# Reshaping a minibinder against dihydroneopterin aldolase

Our target is dihydroneopterin aldolase from Nocardioides, an enzyme of folate biosynthesis. The site we are looking at combines a patch of β-strand, nearby helical residues and a long stretch of loop.

Here is the target sequence, which may be a single domain of the protein: MSDELTIAGIEAFGHHGVFDFERREGQVFIIDLTLGLDTAPAAASDDLRDTVDYGSLVAKVKTAVETDPVDLIERLADRLANVALGDDRVEWARVTVHKPDAPIDATFRDVALTITRNKRTDS

And here is the 82-residue minibinder we start from: MSIEELRREIAIAEAELSELRKETLEVFEAYEALMKKIKSPAGRRELRARQKEEREALRVAKQETYRYIMALASELERKEAQ

Backbone model:
């Protein structure tokens, strides 16, 4: 069983989407991350080098949303999970991508996709 | 509305929606800049609350405009089929 670190409500402006206006004009995306990790080493050492640098991770997430537009939020979510899994301490990552400005002909408050990705067991 | 009037109104509404999207970016950037200047926890909490309110107002406005465009497009399609 992993300990969990959650970073919620990361706001970034990106140009992901299938419509030309989404690519040209962009929209705000909101990202939630939950990281599975073992906090025992950091708790024992009280050393920042023994835990995830969540400040650096947030910066990387913002950059990943801001660049290299893709069509689908599934692909964006997968990209962000891989960013989170880039830290060796992270055993798994849960990512939620919110796209509240999705161009849908309906009254709604949000569109959100949540995925979970595990680190490869044989790497 | 005539076919020409519908097409004209759709173009106007599309321009308005584009302006709302540009405003969304401008508001986002303005709050990012203010967050760099204001360091107190209370000040930052106030900024985030205000940003959330402005973002929601813009989201609703964009949604309403998009739905209006879709309604006009549906009416245009019906008239062109007659």
């Amino acid at each position: 069983m992993s300990d969990e670190l959650t970073i919620a409500g990361i706001e970034a402006f990106g140009h992901h989407g299938v419509f030309d206006f989404e690519r040209r004009e962009g929209q705000v995306f909101i990202i939630d991350l939950t990281l599975g990790l073992d906090t025992a080493p950091a708790a024992a050492s009280d050393d920042l080098r023994d835990t995830v640098d969540y400040g650096s991770l947030v910066a990387k997430v913002k950059t990943a949303v801001e660049t290299d537009p893709v069509d689908l939020i599934e692909r964006l979510a997968d990209r962000l999970a891989n960013v989170a899994l880039g830290d060796d301490r992270v055993e798994w990552a849960r990512v939620t991508v919110h796209k509240p400005d999705a161009p849908i002909d309906a009254t709604f408050r949000d569109v959100a996709l949540t995925i979970t990705r595990n680190k490869r067991t044989d790497s | 509305m005539s076919i020409e009037e519908l097409r004209r109104e759709i173009a106007i509404a599309e321009a308005e929606l584009s302006e709302l999207r540009k405003e969304t970016l401008e508001v986002f950037e303005a709050y990012e800049a203010l967050m760099k200047k204001i360091k107190s926890p209370a000040g930052r909490r106030e900024l985030r609350a205000r940003q959330k309110e402005e973002r929601e107002a813009l989201r609703v406005a964009k949604q309403e405009t998009y739905r209006y465009i879709m309604a006009l497009a549906s009416e245009l399609e019906r008239k062109e089929a007659q």

The binder meets the site with two helices. Helix 1 lies across the target's strand residues E11, A12, F13 and V28 and reaches its helical residues F21, E25 and K62. Helix 2 also touches target E11, then follows the loop from P100 to R109.

Nothing here is measured: the structures are computed, and every effect on binding is a judgment drawn from how a prediction model rates the interface. Each design is built on the best one so far, which we call the reference, and compared with it. Swaps are always in the binder.

## R67→Y

Let's begin on helix 2. Binder R67 forms a salt bridge with target D105, rests against A106 and hydrogen-bonds to T107, and we swap it for tyrosine.

This is predicted to impair binding severely, so the starting design remains the reference. The tyrosine keeps only a contact with D105. A broad, rigid ring probably fits this loop poorly, offering little in return for what it gives up.

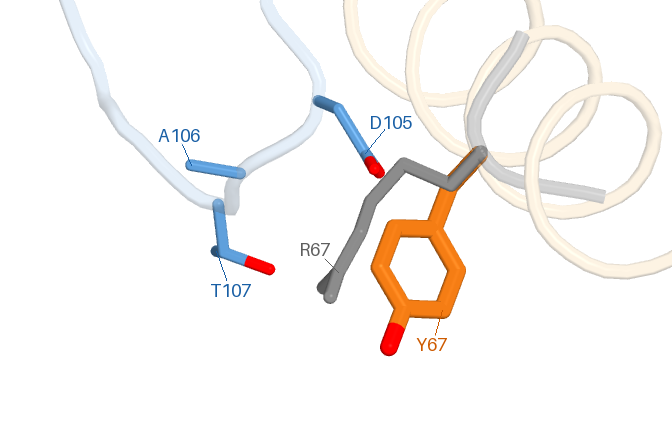
R67→Y beside target D105, A106 and T107, with the old side chain in gray, the new one in orange and target residues in blue. Dashes in these pictures mark polar contacts in a single prediction; some don't hold up in repeat predictions, and the text doesn't count them.

## F28→N

Over on helix 1, binder F28 lies against target E11, A12, F13 and V28. Here it becomes asparagine.

The result is expected to be a much weaker binder, and we set it aside. Asparagine only grazes E11. The likely trouble is that a small polar amide cannot cover this largely nonpolar patch as a hydrophobic side chain does.

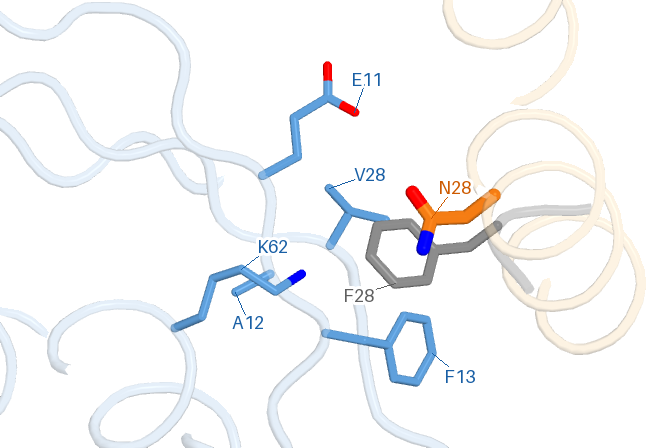
F28→N with target E11, A12, F13, V28 and K62.

## L25→I and M70→R

Now we make a swap on each helix. Binder L25 leans on target F13, and binder M70 on target D105.

Together the swaps are computed to be strongly unfavorable, and neither is kept. Isoleucine still touches F13, and arginine touches D105 without forming a salt bridge. With the same partners before and after, the contacts don't explain the drop, and we cannot say which swap causes it.

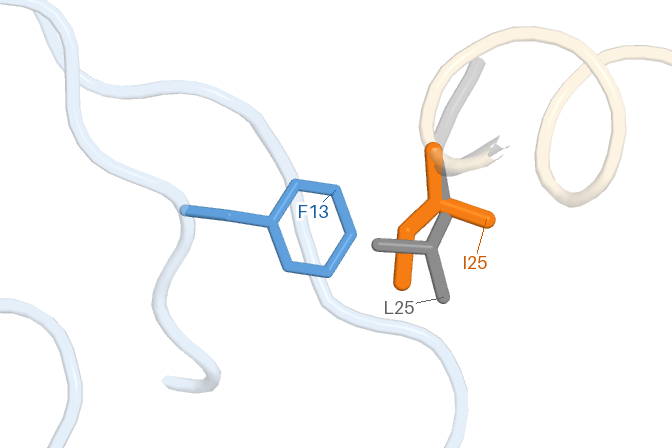
L25→I next to target F13.

## Q51→H and E53→A

Both of these lie on helix 2. Binder Q51 hydrogen-bonds to target E11, while binder E53 has no lasting contact with the target.

The pair is predicted to improve binding, and this design becomes the reference. Histidine keeps the hydrogen bond to E11, and alanine stays clear of the target, so the contacts show no obvious gain. The ring might hold its donor in place more firmly, or alanine might steady the helix, but the credit belongs to the pair.

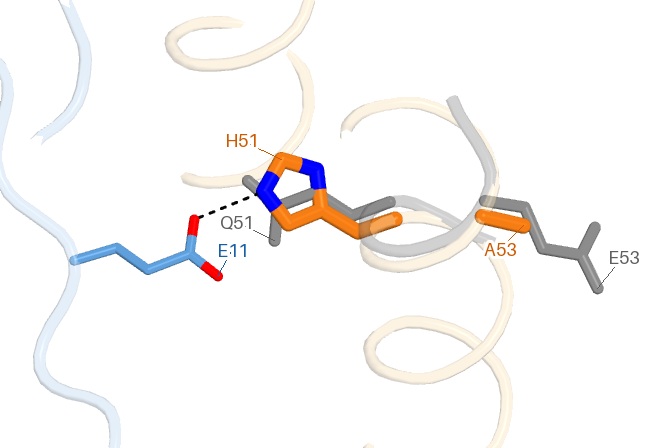
Q51→H and E53→A, shown with target E11.

## E32→N and R67→G

Binder E32 makes a salt bridge with target K62. We change it along with binder R67, the partner of target D105, A106 and T107.

We expect a far weaker binder from this combination, so the reference stands. Asparagine loses touch with the target, and glycine merely brushes D105. Lost charge pairing, lost packing and glycine's tendency to loosen a helix could all contribute.

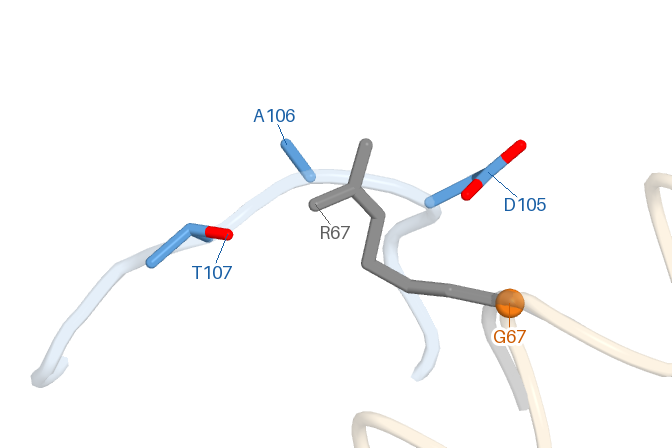
R67→G with target D105, A106 and T107.

## R21→G and R59→E

Binder R21 lies against target F21 and E25, forming a salt bridge with the latter. Binder R59 rests on target P100 and R109 and hydrogen-bonds to the backbone of F108.

Replacing both is computed to be highly unfavorable, and we discard the design. Glycine holds no contact, while glutamate still touches P100 but brings its negative charge close to target D101. Binder R55 picks up a contact with target V28, apparently too little to compensate. Both the emptied position and the charge repulsion are plausible causes.

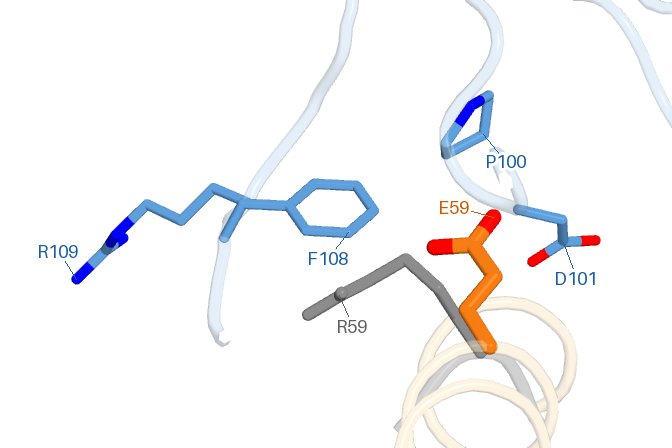
R59→E among target P100, D101, F108 and R109.

## Q63→R

In the reference, binder Q63 hydrogen-bonds to the backbone of target F108 and also nestles against that residue. Suppose we put arginine there.

The prediction is that binding is badly impaired, so glutamine stays. Arginine still touches F108, but its hydrogen bonds go to the backbone of target P100, A102 and I104 instead. New hydrogen bonds need not mean a better interface: glutamine's length and amide may simply match the F108 backbone particularly well.

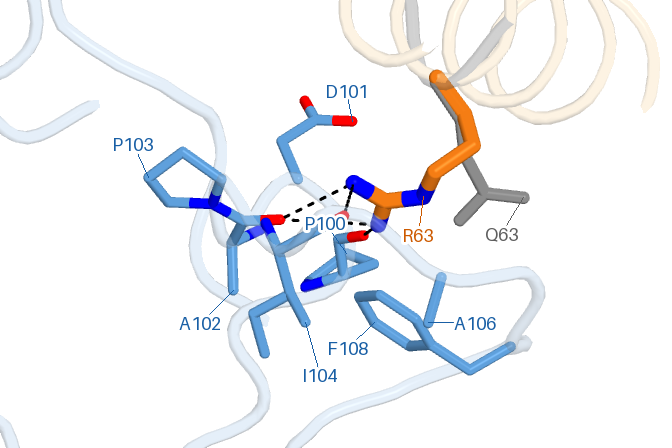
Q63→R with target P100, A102, I104 and F108 and their loop neighbors.

## Q63→Y and R67→Y

Here tyrosines replace both binder Q63, which holds the target's F108 backbone, and binder R67, which engages target D105 through T107.

This design is expected to be a much weaker binder and is dropped. Its placement on the target is too uncertain for us to read any contacts. R67→Y was already costly alone, so we learn little about tyrosine at position 63.

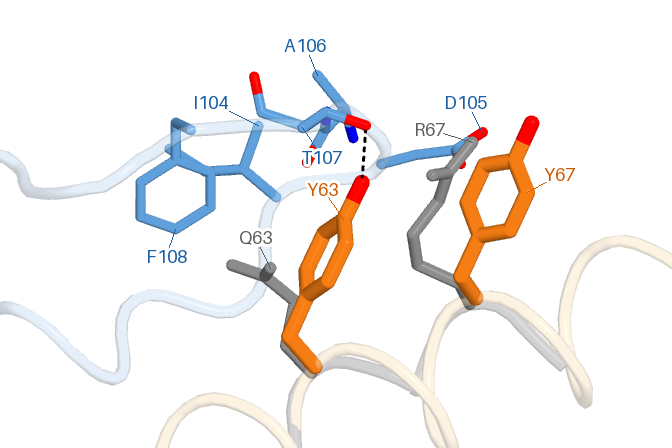
Q63→Y and R67→Y alongside target I104 through F108.

## R21→H and L25→M

Back on helix 1, we change binder R21, which contacts target F21 and pairs with E25, and binder L25, which sits on target F13.

These swaps are predicted to impair binding, though less drastically, and the reference is unchanged. Methionine still reaches F13. Histidine touches target E25 but loses both the salt bridge and the contact with target F21. Its shorter, mostly neutral side chain is a reasonable suspect, although methionine may share the blame.

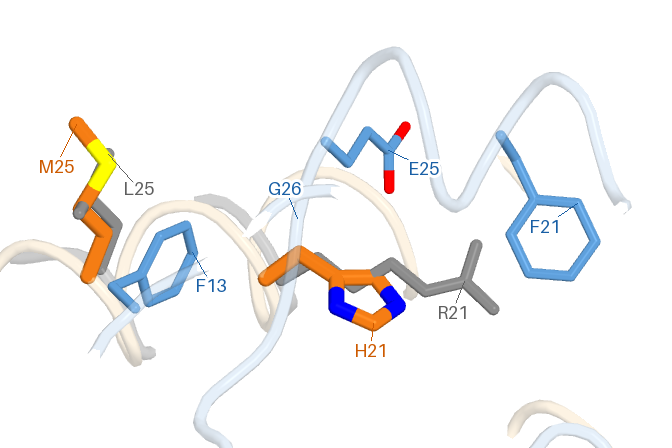
R21→H and L25→M with target F13, F21, E25 and G26.

## R21→Q and R67→F

Binder R21 and R67 form salt bridges with target E25 and D105, respectively. This design makes both positions neutral.

The change is computed to be very unfavorable, and we leave it behind. No reliable binding arrangement emerges, so we cannot describe new contacts. The result fits the idea that rings suit position 67 poorly, but the swap at 21 prevents a clean conclusion.

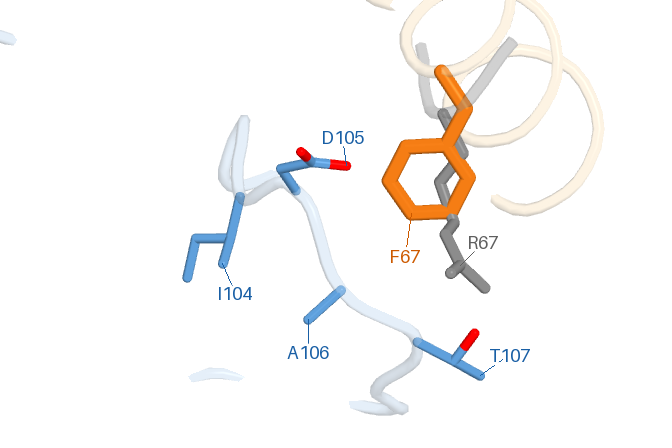
R67→F near target I104, D105, A106 and T107.

## Q63→N and Y66→N

Binder Y66 lies along target P103, I104 and D105 and hydrogen-bonds to the P103 backbone. It becomes asparagine, as does binder Q63, the partner of target F108.

A large loss of binding is predicted, and neither swap goes forward. N63 bonds to the backbone of target A106 instead of F108, and N66 retains only a contact with P103. Both side chains are probably too short to engage the loop as their predecessors do.

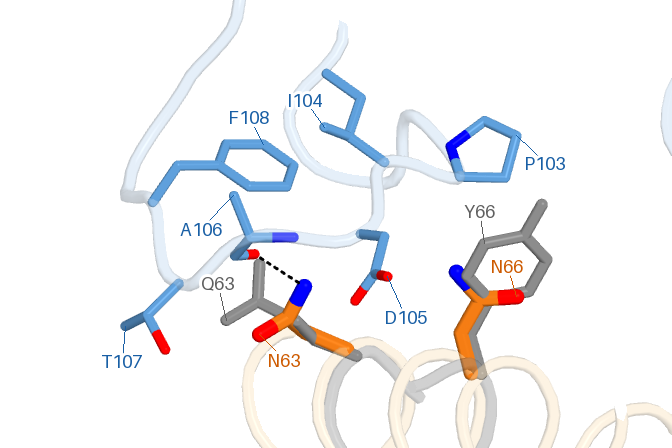
Q63→N and Y66→N against target P103 through F108.

## K62→R

The binder's own K62 forms a salt bridge with target D101. Swapping it for arginine preserves the positive charge.

The design is expected to be a far weaker binder, so we keep lysine. Arginine makes the same salt bridge, which leaves the result unexplained by the contacts. Perhaps its bulkier tip is harder to accommodate here.

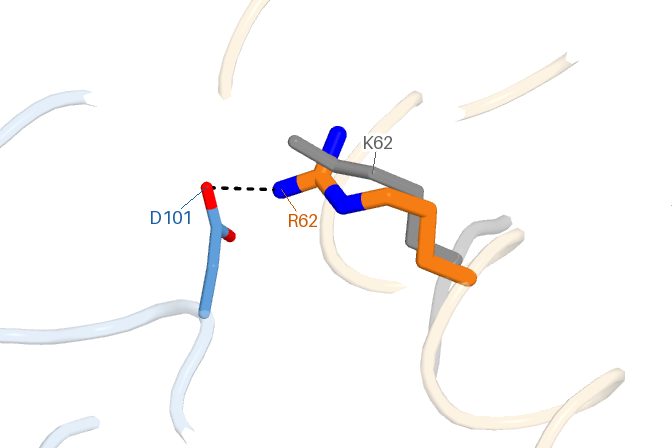
K62→R beside target D101.

## F28→L

We return to binder F28, which covers target E11, A12, F13 and V28, and substitute leucine.

This swap is computed to be favorable, giving us a new reference that also carries H51 and A53. Leucine touches just E11 and A12, but binder T24 now meets target F13 and V28, and binder R55 meets target I30. Binder Q63 stops packing against target F108 while keeping its hydrogen bond.

A smaller hydrophobic side chain may let its neighbors settle closer to the strands. Recall that asparagine fared badly here, which suggests that nonpolar character matters along with size.

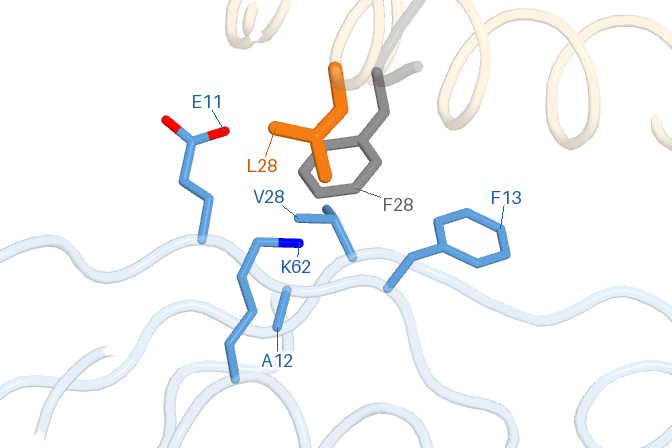
F28→L with target E11, A12, F13, V28 and K62.

## L25→R and S74→R

Binder L25 rests on target F13, whereas binder S74, farther along helix 2 than M70, has no stable target contact. Both become arginine.

Predicted binding is essentially unchanged, and we keep the reference. R25 still lies on F13, and R74 adds a salt bridge to target D105. Binder Q63 regains its packing against target F108, while binder T24 loses target F13. The gains and losses may cancel, or an exposed salt bridge may simply be worth little.

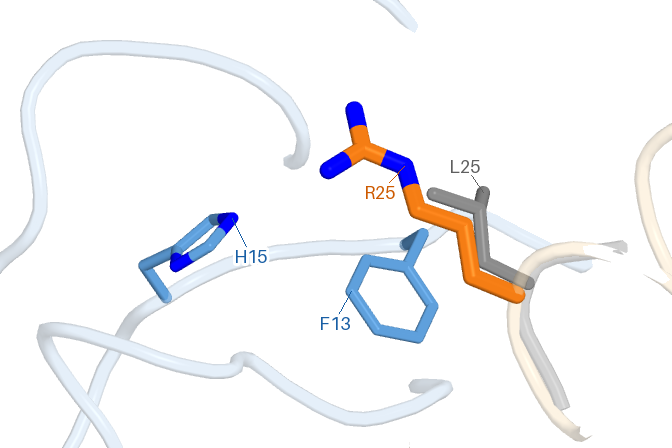
L25→R with target F13 and H15.

## L25→R and R67→I

Again arginine replaces binder L25, the neighbor of target F13. This time isoleucine replaces binder R67, the partner of target D105, A106 and T107.

The pair is computed to be about neutral, so the reference holds. R25 stays on F13, and isoleucine lies against D105 and A106 without the salt bridge or hydrogen bond. Binder Q63 gains a contact with target T107, and binder Y66 loses its hydrogen bond to target P103.

So, in this setting, position 67 can do without a charge. Isoleucine keeps the A106 contact that tyrosine and glycine lose, hinting that fit matters, though the accompanying swaps may also play a part.

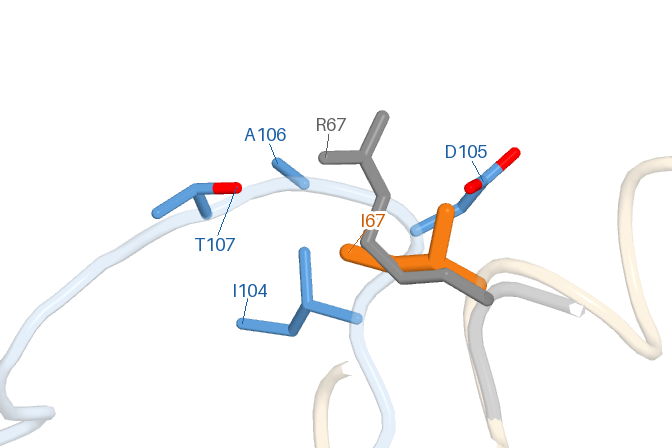
R67→I with target I104, D105, A106 and T107.

## Q63→T

Binder Q63 hydrogen-bonds to the target's F108 backbone, and here we swap it for threonine.

We expect a weaker binder, and glutamine is retained. Threonine only skims target A106 and F108, and binder Y66 loses its hydrogen bond to the target's P103 backbone. Threonine is probably too short, again suggesting that glutamine has the reach this spot needs.

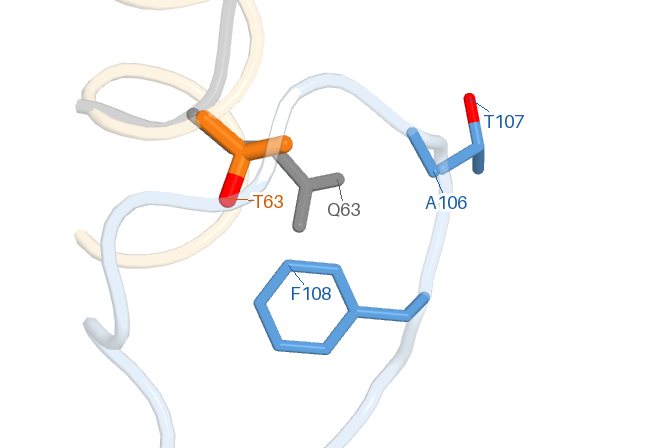
Q63→T near target A106, T107 and F108.

## The resulting design

The best design overall carries F28→L, Q51→H and E53→A. It is predicted to bind better than the start, and its interface is modelled with confidence.

Its sequence is: MSIEELRREIAIAEAELSELRKETLEVLEAYEALMKKIKSPAGRRELRARHKAEREALRVAKQETYRYIMALASELERKEAQ

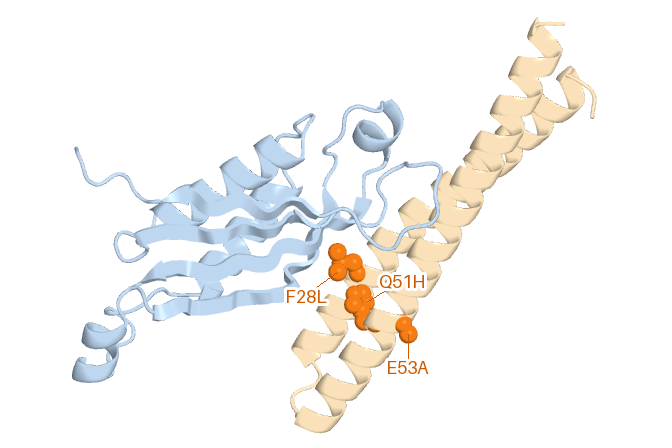
The whole final complex, with the target in pale blue, the binder in pale orange and the side chains that differ from the start as orange spheres.

So what does this target want? Over its strands, the predictions favor a medium-sized hydrophobic residue at binder position 28, with leucine ahead of phenylalanine and asparagine best avoided. Binder T24 and L25 cover target F13, and arginine appears tolerated at 25. Facing target E11, they favor binder H51, tested only together with A53, beside the existing salt bridge from binder R55.

Along the target's loop, the clearest computed preferences are glutamine at binder position 63, reaching the F108 backbone, and lysine at 62, facing D101. Binder position 67 does well with arginine and may accept isoleucine, but every design with a ring or glycine there fares badly.

The predictions also favor leaving binder R21, E32, R59, Y66 and M70 in place, though each was changed only alongside another swap. They caution against placing an acid near target D101, shortening the side chains that reach the loop, or assuming that an extra salt bridge or hydrogen bond will help.